Scientist: What surface of the target does this binder cover?

Colleague: Mostly a face of beta strands, where hydrophobic side chains mix with threonines and charged residues line the edge. The target is holo-[acyl-carrier-protein] synthase from Photobacterium profundum, and the 66-residue minibinder lays two helices across it.

Scientist: The target sequence is: MAIIGLGTDIADIERVDKVFARSGDAFAERILAPSELVIYHSLKLKARYLAKRFAVKEAASKALGTGIACGVSFQDFIVSNDERGKPLLSLSGKAAELAESMGVKHVHLTLADEKRYAVATVILES

The starting binder is: GEEEKERIPERYKKRLDAFAEEVLEYYQQNPGDVSLADLADEIEAREARIMAELVEEIEEAEEAAQ

Co-folded model of the target and the binder:
Amino acid sequence: MAIIGLGTDIADIERVDKVFARSGDAFAERILAPSELVIYHSLKLKARYLAKRFAVKEAASKALGTGIACGVSFQDFIVSNDERGKPLLSLSGKAAELAESMGVKHVHLTLADEKRYAVATVILES
Amino acid sequence: GEEEKERIPERYKKRLDAFAEEVLEYYQQNPGDVSLADLADEIEAREARIMAELVEEIEEAEEAAQ
Repeated sequence: MAIIGLGTDIADIERVDKVFARSGDAFAERILAPSELVIYHSLKLKARYLAKRFAVKEAASKALGTGIACGVSFQDFIVSNDERGKPLLSLSGKAAELAESMGVKHVHLTLADEKRYAVATVILES
Repeated sequence: GEEEKERIPERYKKRLDAFAEEVLEYYQQNPGDVSLADLADEIEAREARIMAELVEEIEEAEEAAQ
């Protein structure tokens, strides 16, 4: 068992809130997978939700070594929660193909936020 | 200003990126030195400290701009 990749990112909730005020749901539609978008529409604190997903997906793409590039898109990353509310990350599309080729078997996610910022770490393990 | 508020988080993002690279390189060169759970705890602790520093610096910048 080895760590194959590790990525971190910080997202500014206030900046996301400004983007939402300017562009409405356009940013969400660019960032969120369909299942996440369904949840997004039911939420009051949309900017916080978006910032958290953005931080996770940026961190995950860094852990893969690509960033959001080379065919890897934001929608390749899907953030959900277990029964206790713990965030979980699953991969699809090009991100899943790359992870598989790298020998990734386990994806670990930590996600924290406070009033102004969200921070995420993704660890890819064999 | 708005520029400062954007540049400050960028510095902390770069510090986190550098830390992440250092940890990954260390772990790959020294497999078995630490458990994954201990590593995750250490990363979380570092993130918490960086987050607290970021919040302080942003708040100081906002006070200076008043």

Colleague: Every structure and binding effect here comes from calculation rather than measurement. Each mutant is made from the incumbent, the best design so far, and compared with it.

Scientist: What does P to F at position 9 of the binder do?

Colleague: It is predicted to boost binding greatly. The proline, in the first helix, contacts only target Y117. Phenylalanine keeps that contact and spreads across target I10, A11, D12 and R15. The ring probably covers surface that proline cannot reach, and removing a proline may also steady the helix. Nearby, binder K13 gains a salt bridge to target D9. This mutant becomes the incumbent.

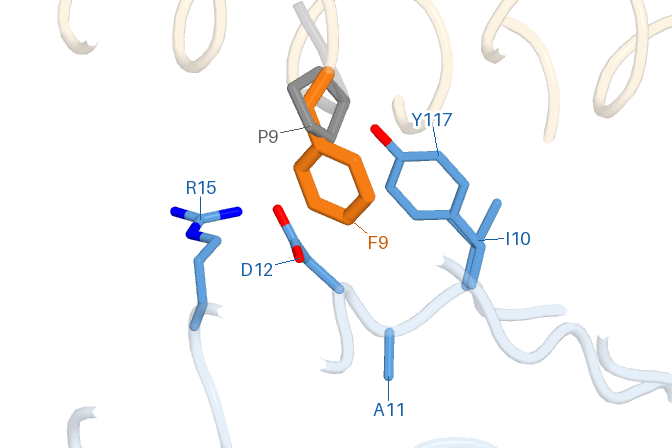
P to F at position 9 is shown with target I10, A11, D12, R15 and Y117, the old side chain in gray, the new in orange and target residues in blue. Throughout, dashed lines are the polar contacts of just the one model drawn; the description keeps to bonds found in a majority of the models.

Scientist: What about E to Y at position 10, L to F at position 39 and E to K at position 59?

Colleague: Predicted binding is much weaker. Phenylalanine 39 settles against target I3 and I123, but position 10 loses its salt bridge to target R15, and position 59 no longer grazes target R116. Removing acids near these arginines may be the cost, though the replacements aren't separated. The incumbent stays.

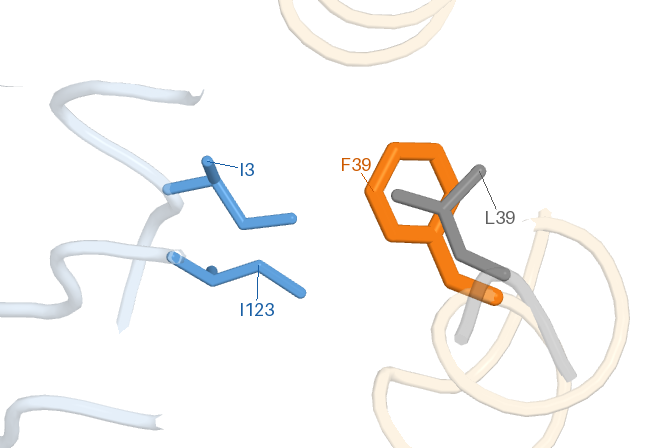
L to F at position 39 is shown with target I3 and I123.

Scientist: And Y to V at position 27, L to M at position 54 and E to Q at position 59?

Colleague: The predicted effect is about neutral. Valine still meets target I3, as tyrosine does. Methionine adds target I10 to the contact with Y117, while glutamine gives up a faint contact with target R116. These look like minor exchanges, and none is kept.

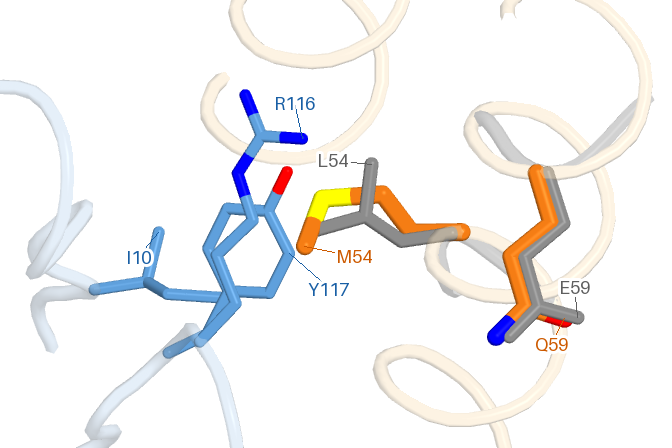
L to M at position 54 and E to Q at position 59 appear with target I10, R116 and Y117.

Scientist: How about L to N at position 16 with V to A at position 23?

Colleague: The calculation favors the pair. Leucine 16 rests on target I10, whereas asparagine also reaches T8, a plausible neighbor for a polar amide. Alanine 23 largely withdraws from target L6. In the second helix, binder E47 gains a hydrogen bond to the backbone of target T121, so the binder may be seating differently. Neither replacement can take sole credit, and both carry forward.

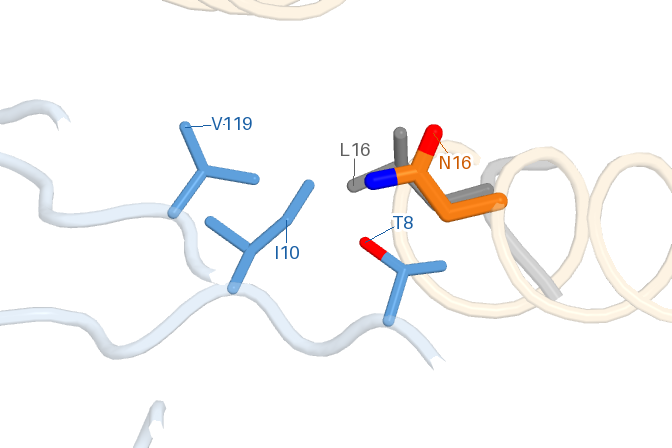
L to N at position 16 is shown with target T8, I10 and V119.

Scientist: What comes of V to D at position 55 and I to Y at position 58?

Colleague: They are predicted to diminish binding sharply. Valine 55 lies against target E114 and Y117. Aspartate forms a salt bridge with target R116, but brings its negative charge close to E114. Tyrosine 58 keeps the contact with target Y117 and adds a hydrogen bond to D12, while binder F9 loses Y117. Repulsion and disturbed packing probably outweigh the new polar bonds, and the pair is dropped.

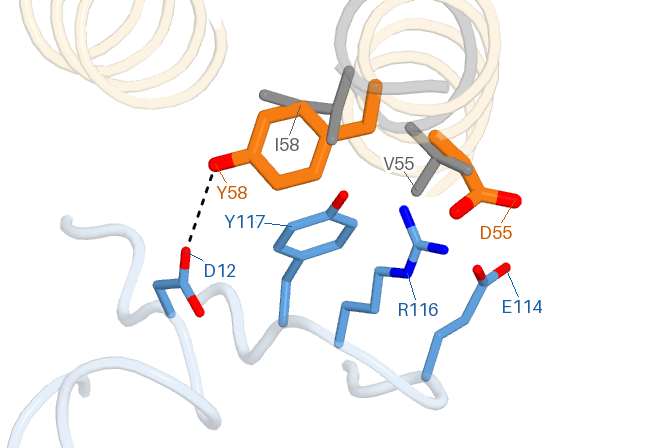
V to D at position 55 and I to Y at position 58 appear with target D12, E114, R116 and Y117.

Scientist: Consider E to Q at position 10, L to I at position 54 and V to T at position 55.

Colleague: Predicted binding hardly changes, so the incumbent remains. Glutamine loses the salt bridge to target R15, isoleucine adds target I10, and threonine exchanges valine's packing for a hydrogen bond to target E114. Either the gains offset the losses or that salt bridge matters little.

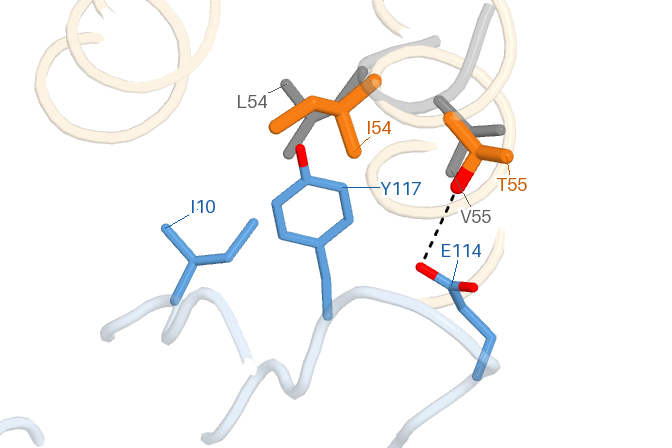
L to I at position 54 and V to T at position 55 appear with target I10, E114 and Y117.

Scientist: And E to R at position 6 alone?

Colleague: The calculation has no real preference. Glutamate only brushes target R15, and arginine finds no lasting partner. Binder F9 loses its contact with R15 at little apparent cost. This peripheral position seems to tolerate a charge reversal, but the replacement isn't kept.

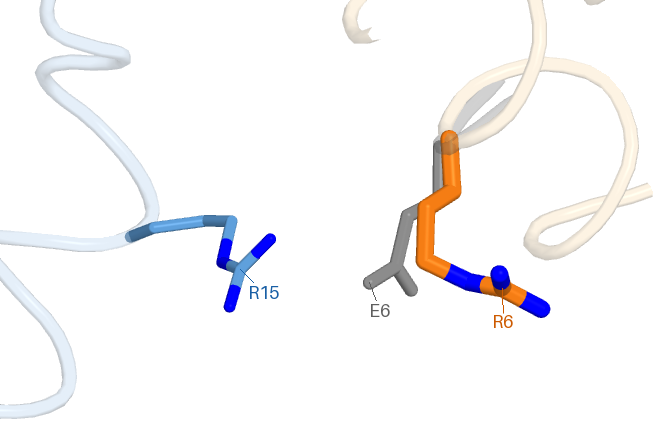
E to R at position 6 is shown with target R15.

Scientist: What does E to Y at position 47 do?

Colleague: The predicted effect is strongly negative. Glutamate lies over target V119 and hydrogen-bonds to T110 and T121, including the backbone of T121. Tyrosine rests against target T8, V119 and T121 without any of those bonds. This lone replacement suggests that a bulky ring cannot make up for the polar fit among the threonines. Glutamate stays.

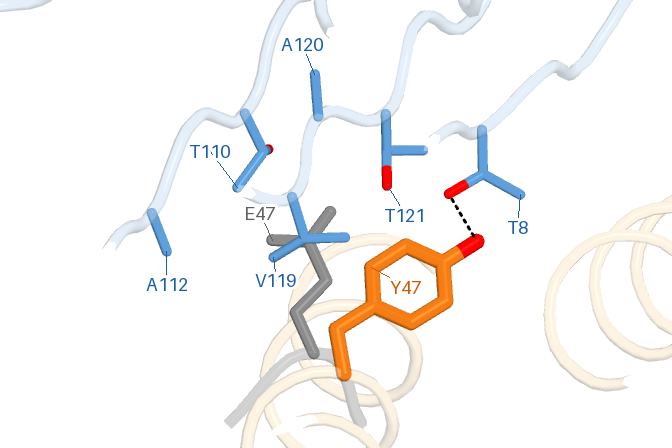
E to Y at position 47 is shown with target T8, T110, V119 and T121.

Scientist: How about A to K at position 23 and L to A at position 24?

Colleague: The calculation heavily disfavors them, and they are discarded. It cannot place this mutant reliably, so there are no new contacts to interpret. In the incumbent, leucine 24 covers target I3, G5 and L6, and alanine 23 sits just beside L6. Removing that cover while adding a charge plausibly spoils a hydrophobic patch.

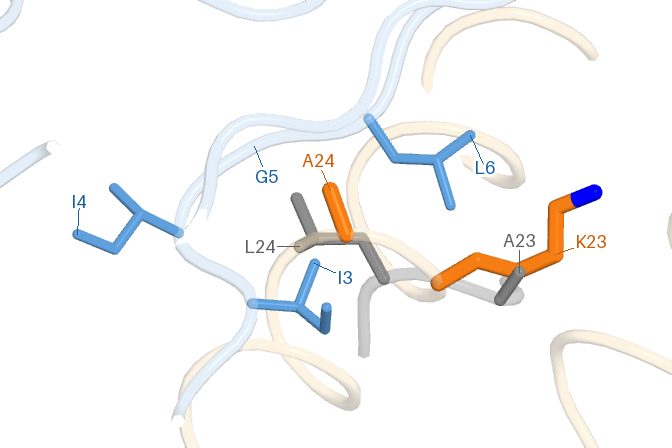
L to A at position 24 and A to K at position 23 are laid onto the incumbent's pose, beside target I3, I4, G5 and L6.

Scientist: Take E to N at position 47 with L to M at position 54.

Colleague: Predicted binding is weaker, and the incumbent holds. Asparagine keeps target V119 and a hydrogen bond to T121, but loses the bonds to T110 and the T121 backbone. Methionine again adds target I10. Since it also appears in a neutral mutant, the shorter reach at position 47 is the likelier cause.

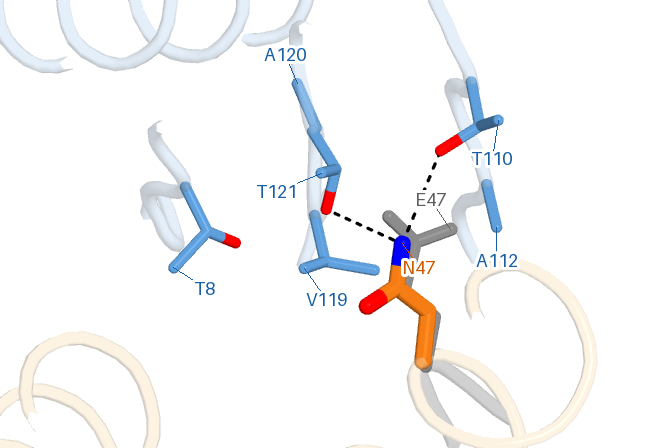
E to N at position 47 is shown with target T110, V119 and T121.

Scientist: And E to S at position 47 with I to V at position 58?

Colleague: These are predicted to diminish binding. Serine only skims target T8, V119 and T121, without glutamate's hydrogen bonds, and valine retreats from isoleucine's contact with target Y117. Both side chains may be too short for their partners, and neither is adopted.

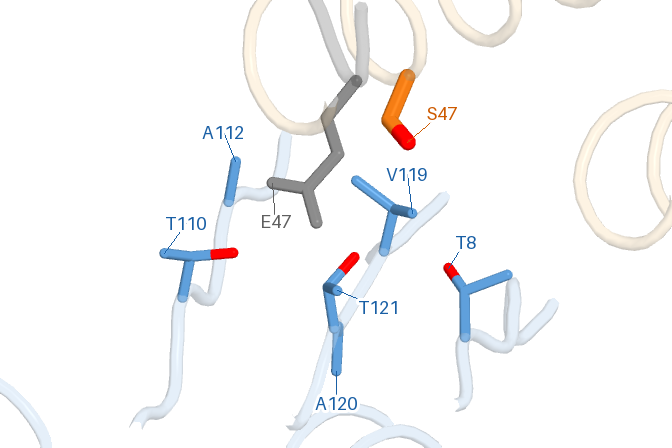
E to S at position 47 is shown with target T8, T110, V119 and T121.

Scientist: What about A to L at position 20, Q to K at position 28 and E to L at position 47?

Colleague: Predicted binding is far weaker. Leucine 20 adds target T8 to alanine's contact with L6. However, lysine loses glutamine's hydrogen bond to the backbone of target I3, and leucine 47 retains only target V119. The lost hydrogen bonds are a plausible cause, though bulk at position 20 may contribute. The incumbent is unchanged.

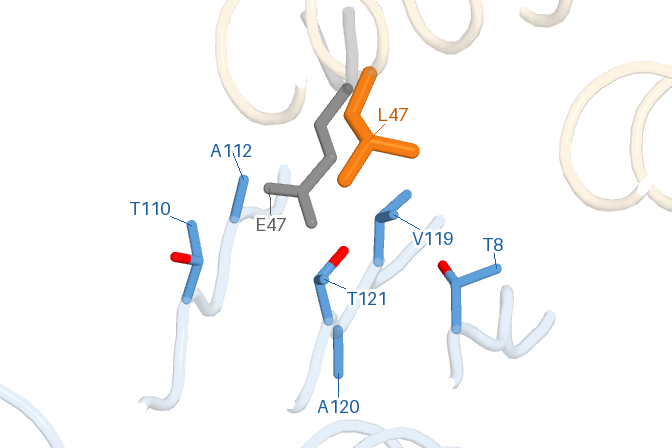
E to L at position 47 is shown with target T110, V119 and T121.

Scientist: How do E to D at position 6, A to M at position 20 and E to Q at position 62 fare?

Colleague: They are strongly disfavored by the calculation and set aside. Aspartate gains a salt bridge to target R15 but approaches the negative D12, and glutamine loses the salt bridge to target R116. Position 20 shifts from target L6 to T8 and T121, while binder Q28 loses its bond to target I3. Methionine may crowd the strands, but the charge changes could matter as much.

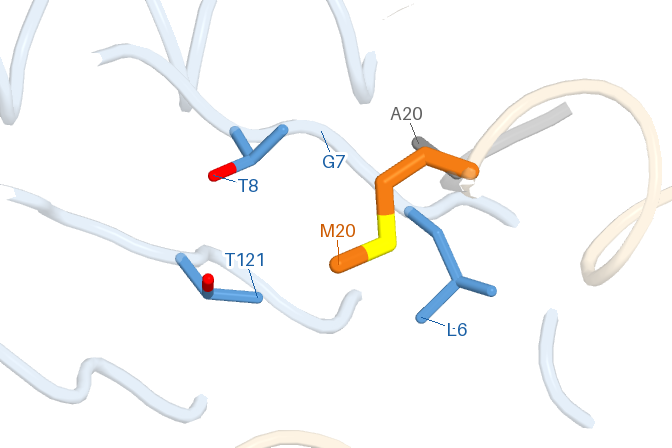
A to M at position 20 is shown with target L6, G7, T8 and T121.

Scientist: Consider I to V at position 50, M to L at position 51 and L to I at position 54.

Colleague: The predicted effect is positive, and all three enter the incumbent. Position 50 just grazes target I10 either way. Leucine 51 keeps methionine's contacts with target A112, D113, E114 and V119 and adds Y117, while isoleucine 54 keeps target Y117 and adds I10. The hydrophobic fit probably improves here. Isoleucine 54 also appears in a neutral mutant, so it may not suffice alone.

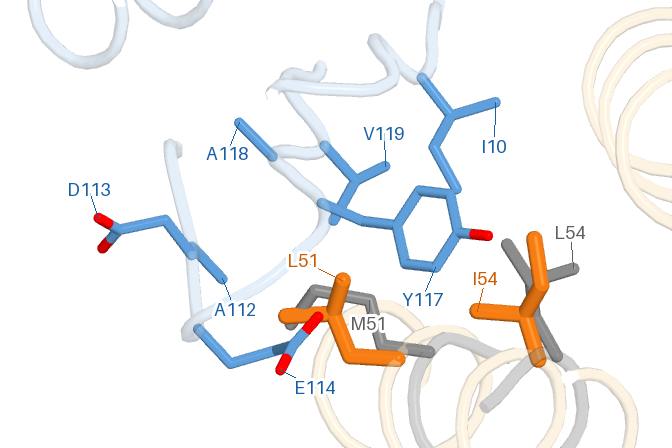
M to L at position 51 and L to I at position 54 appear with target I10, A112, D113, E114, Y117 and V119.

Scientist: What comes of E to K at position 6, E to L at position 44 and E to Y at position 47?

Colleague: Predicted binding is much weaker, and no dependable bound arrangement emerges. In the incumbent, glutamate 6 brushes target R15, glutamate 44 leans on target T110, and glutamate 47 bonds to the threonines. Tyrosine 47 is the natural suspect, given its predicted cost alone, but the others may contribute. None carries forward.

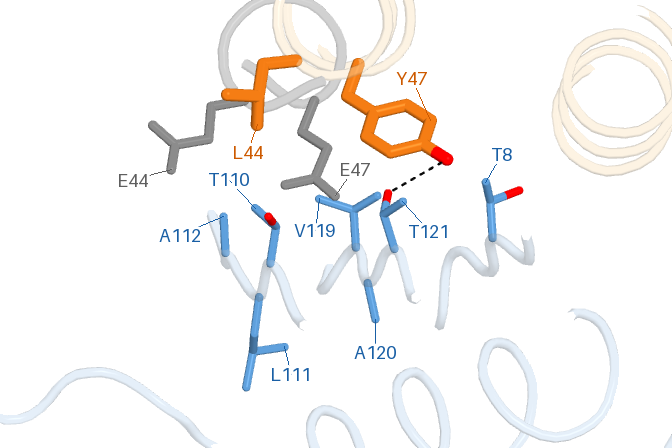
E to Y at position 47 and E to L at position 44 appear with target T8, T110, V119 and T121.

Scientist: And K to Y at position 13 with L to W at position 36?

Colleague: Predicted binding is about level, so the incumbent stands. Lysine forms a salt bridge with target D9 but sits near the positive target K62, whereas tyrosine hydrogen-bonds to both. Tryptophan keeps target H108 and I123 and extends to M1 and T110. The contacts don't explain why this brings no gain.

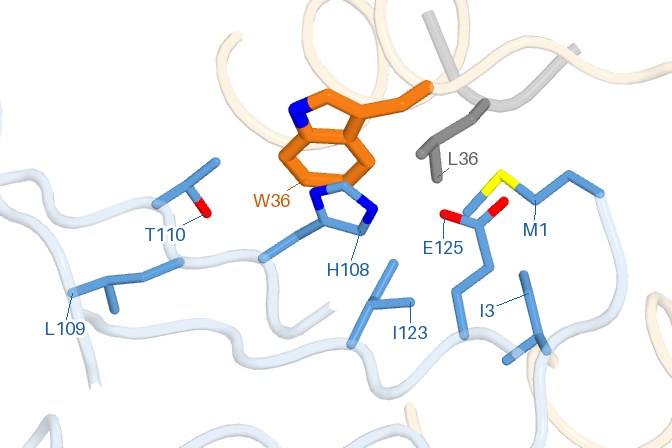
L to W at position 36 is shown with target M1, H108, T110 and I123.

Scientist: What does E to Q at position 47 do?

Colleague: The predicted effect is essentially neutral. Glutamine loses the hydrogen bond to target T110 but keeps those to T121 and its backbone, lying against T110, V119 and A120. It matches glutamate in length, so reach and hydrogen bonding seem to matter more than charge. The incumbent keeps glutamate.

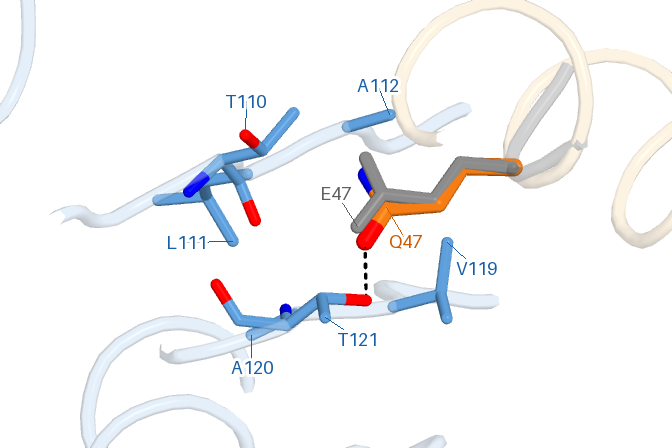
E to Q at position 47 is shown with target T110, V119, A120 and T121.

Scientist: Which design is best overall?

Colleague: The one combining P to F at position 9, L to N at position 16, V to A at position 23, I to V at position 50, M to L at position 51 and L to I at position 54. Its predicted binding is far stronger than the starting binder's, and its interface is modelled with confidence.

Its sequence is: GEEEKERIFERYKKRNDAFAEEALEYYQQNPGDVSLADLADEIEAREARVLAEIVEEIEEAEEAAQ

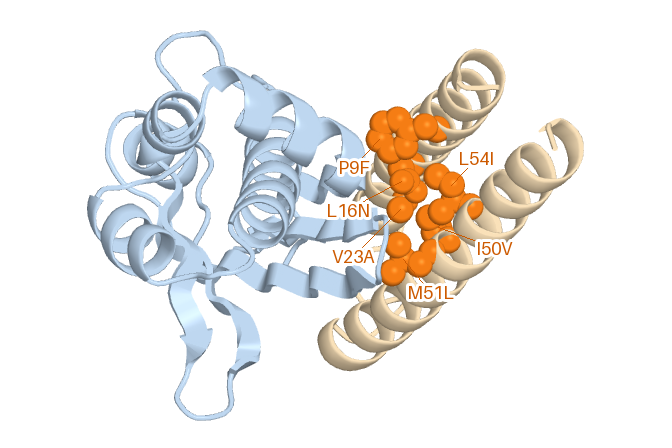
The whole final complex is shown with the target in pale blue, the binder in pale orange and side chains that differ from the start as orange spheres.

Scientist: So what does this target want from a binder?

Colleague: The predictions most clearly favor phenylalanine at binder position 9, over target I10 and Y117, and glutamate or glutamine at position 47, long enough to hydrogen-bond to the backbone of target T121. With less certainty about each residue, they favor asparagine at position 16, small side chains at 20 and 23, leucine at 24 by target I3, and aliphatic side chains at 51, 54 and 58 around target Y117. At the edge, binder E10, K13, D17 and E62 pair with target R15, D9, K62 and R116 respectively, though not every pair appears essential.

They argue against short or hydrophobic side chains and tyrosine at position 47. The combined replacements also caution against an acid at 55 beside target E114, bulk at 20, and lysine at 23 with a shortened 24. Extra contacts alone do not guarantee stronger predicted binding.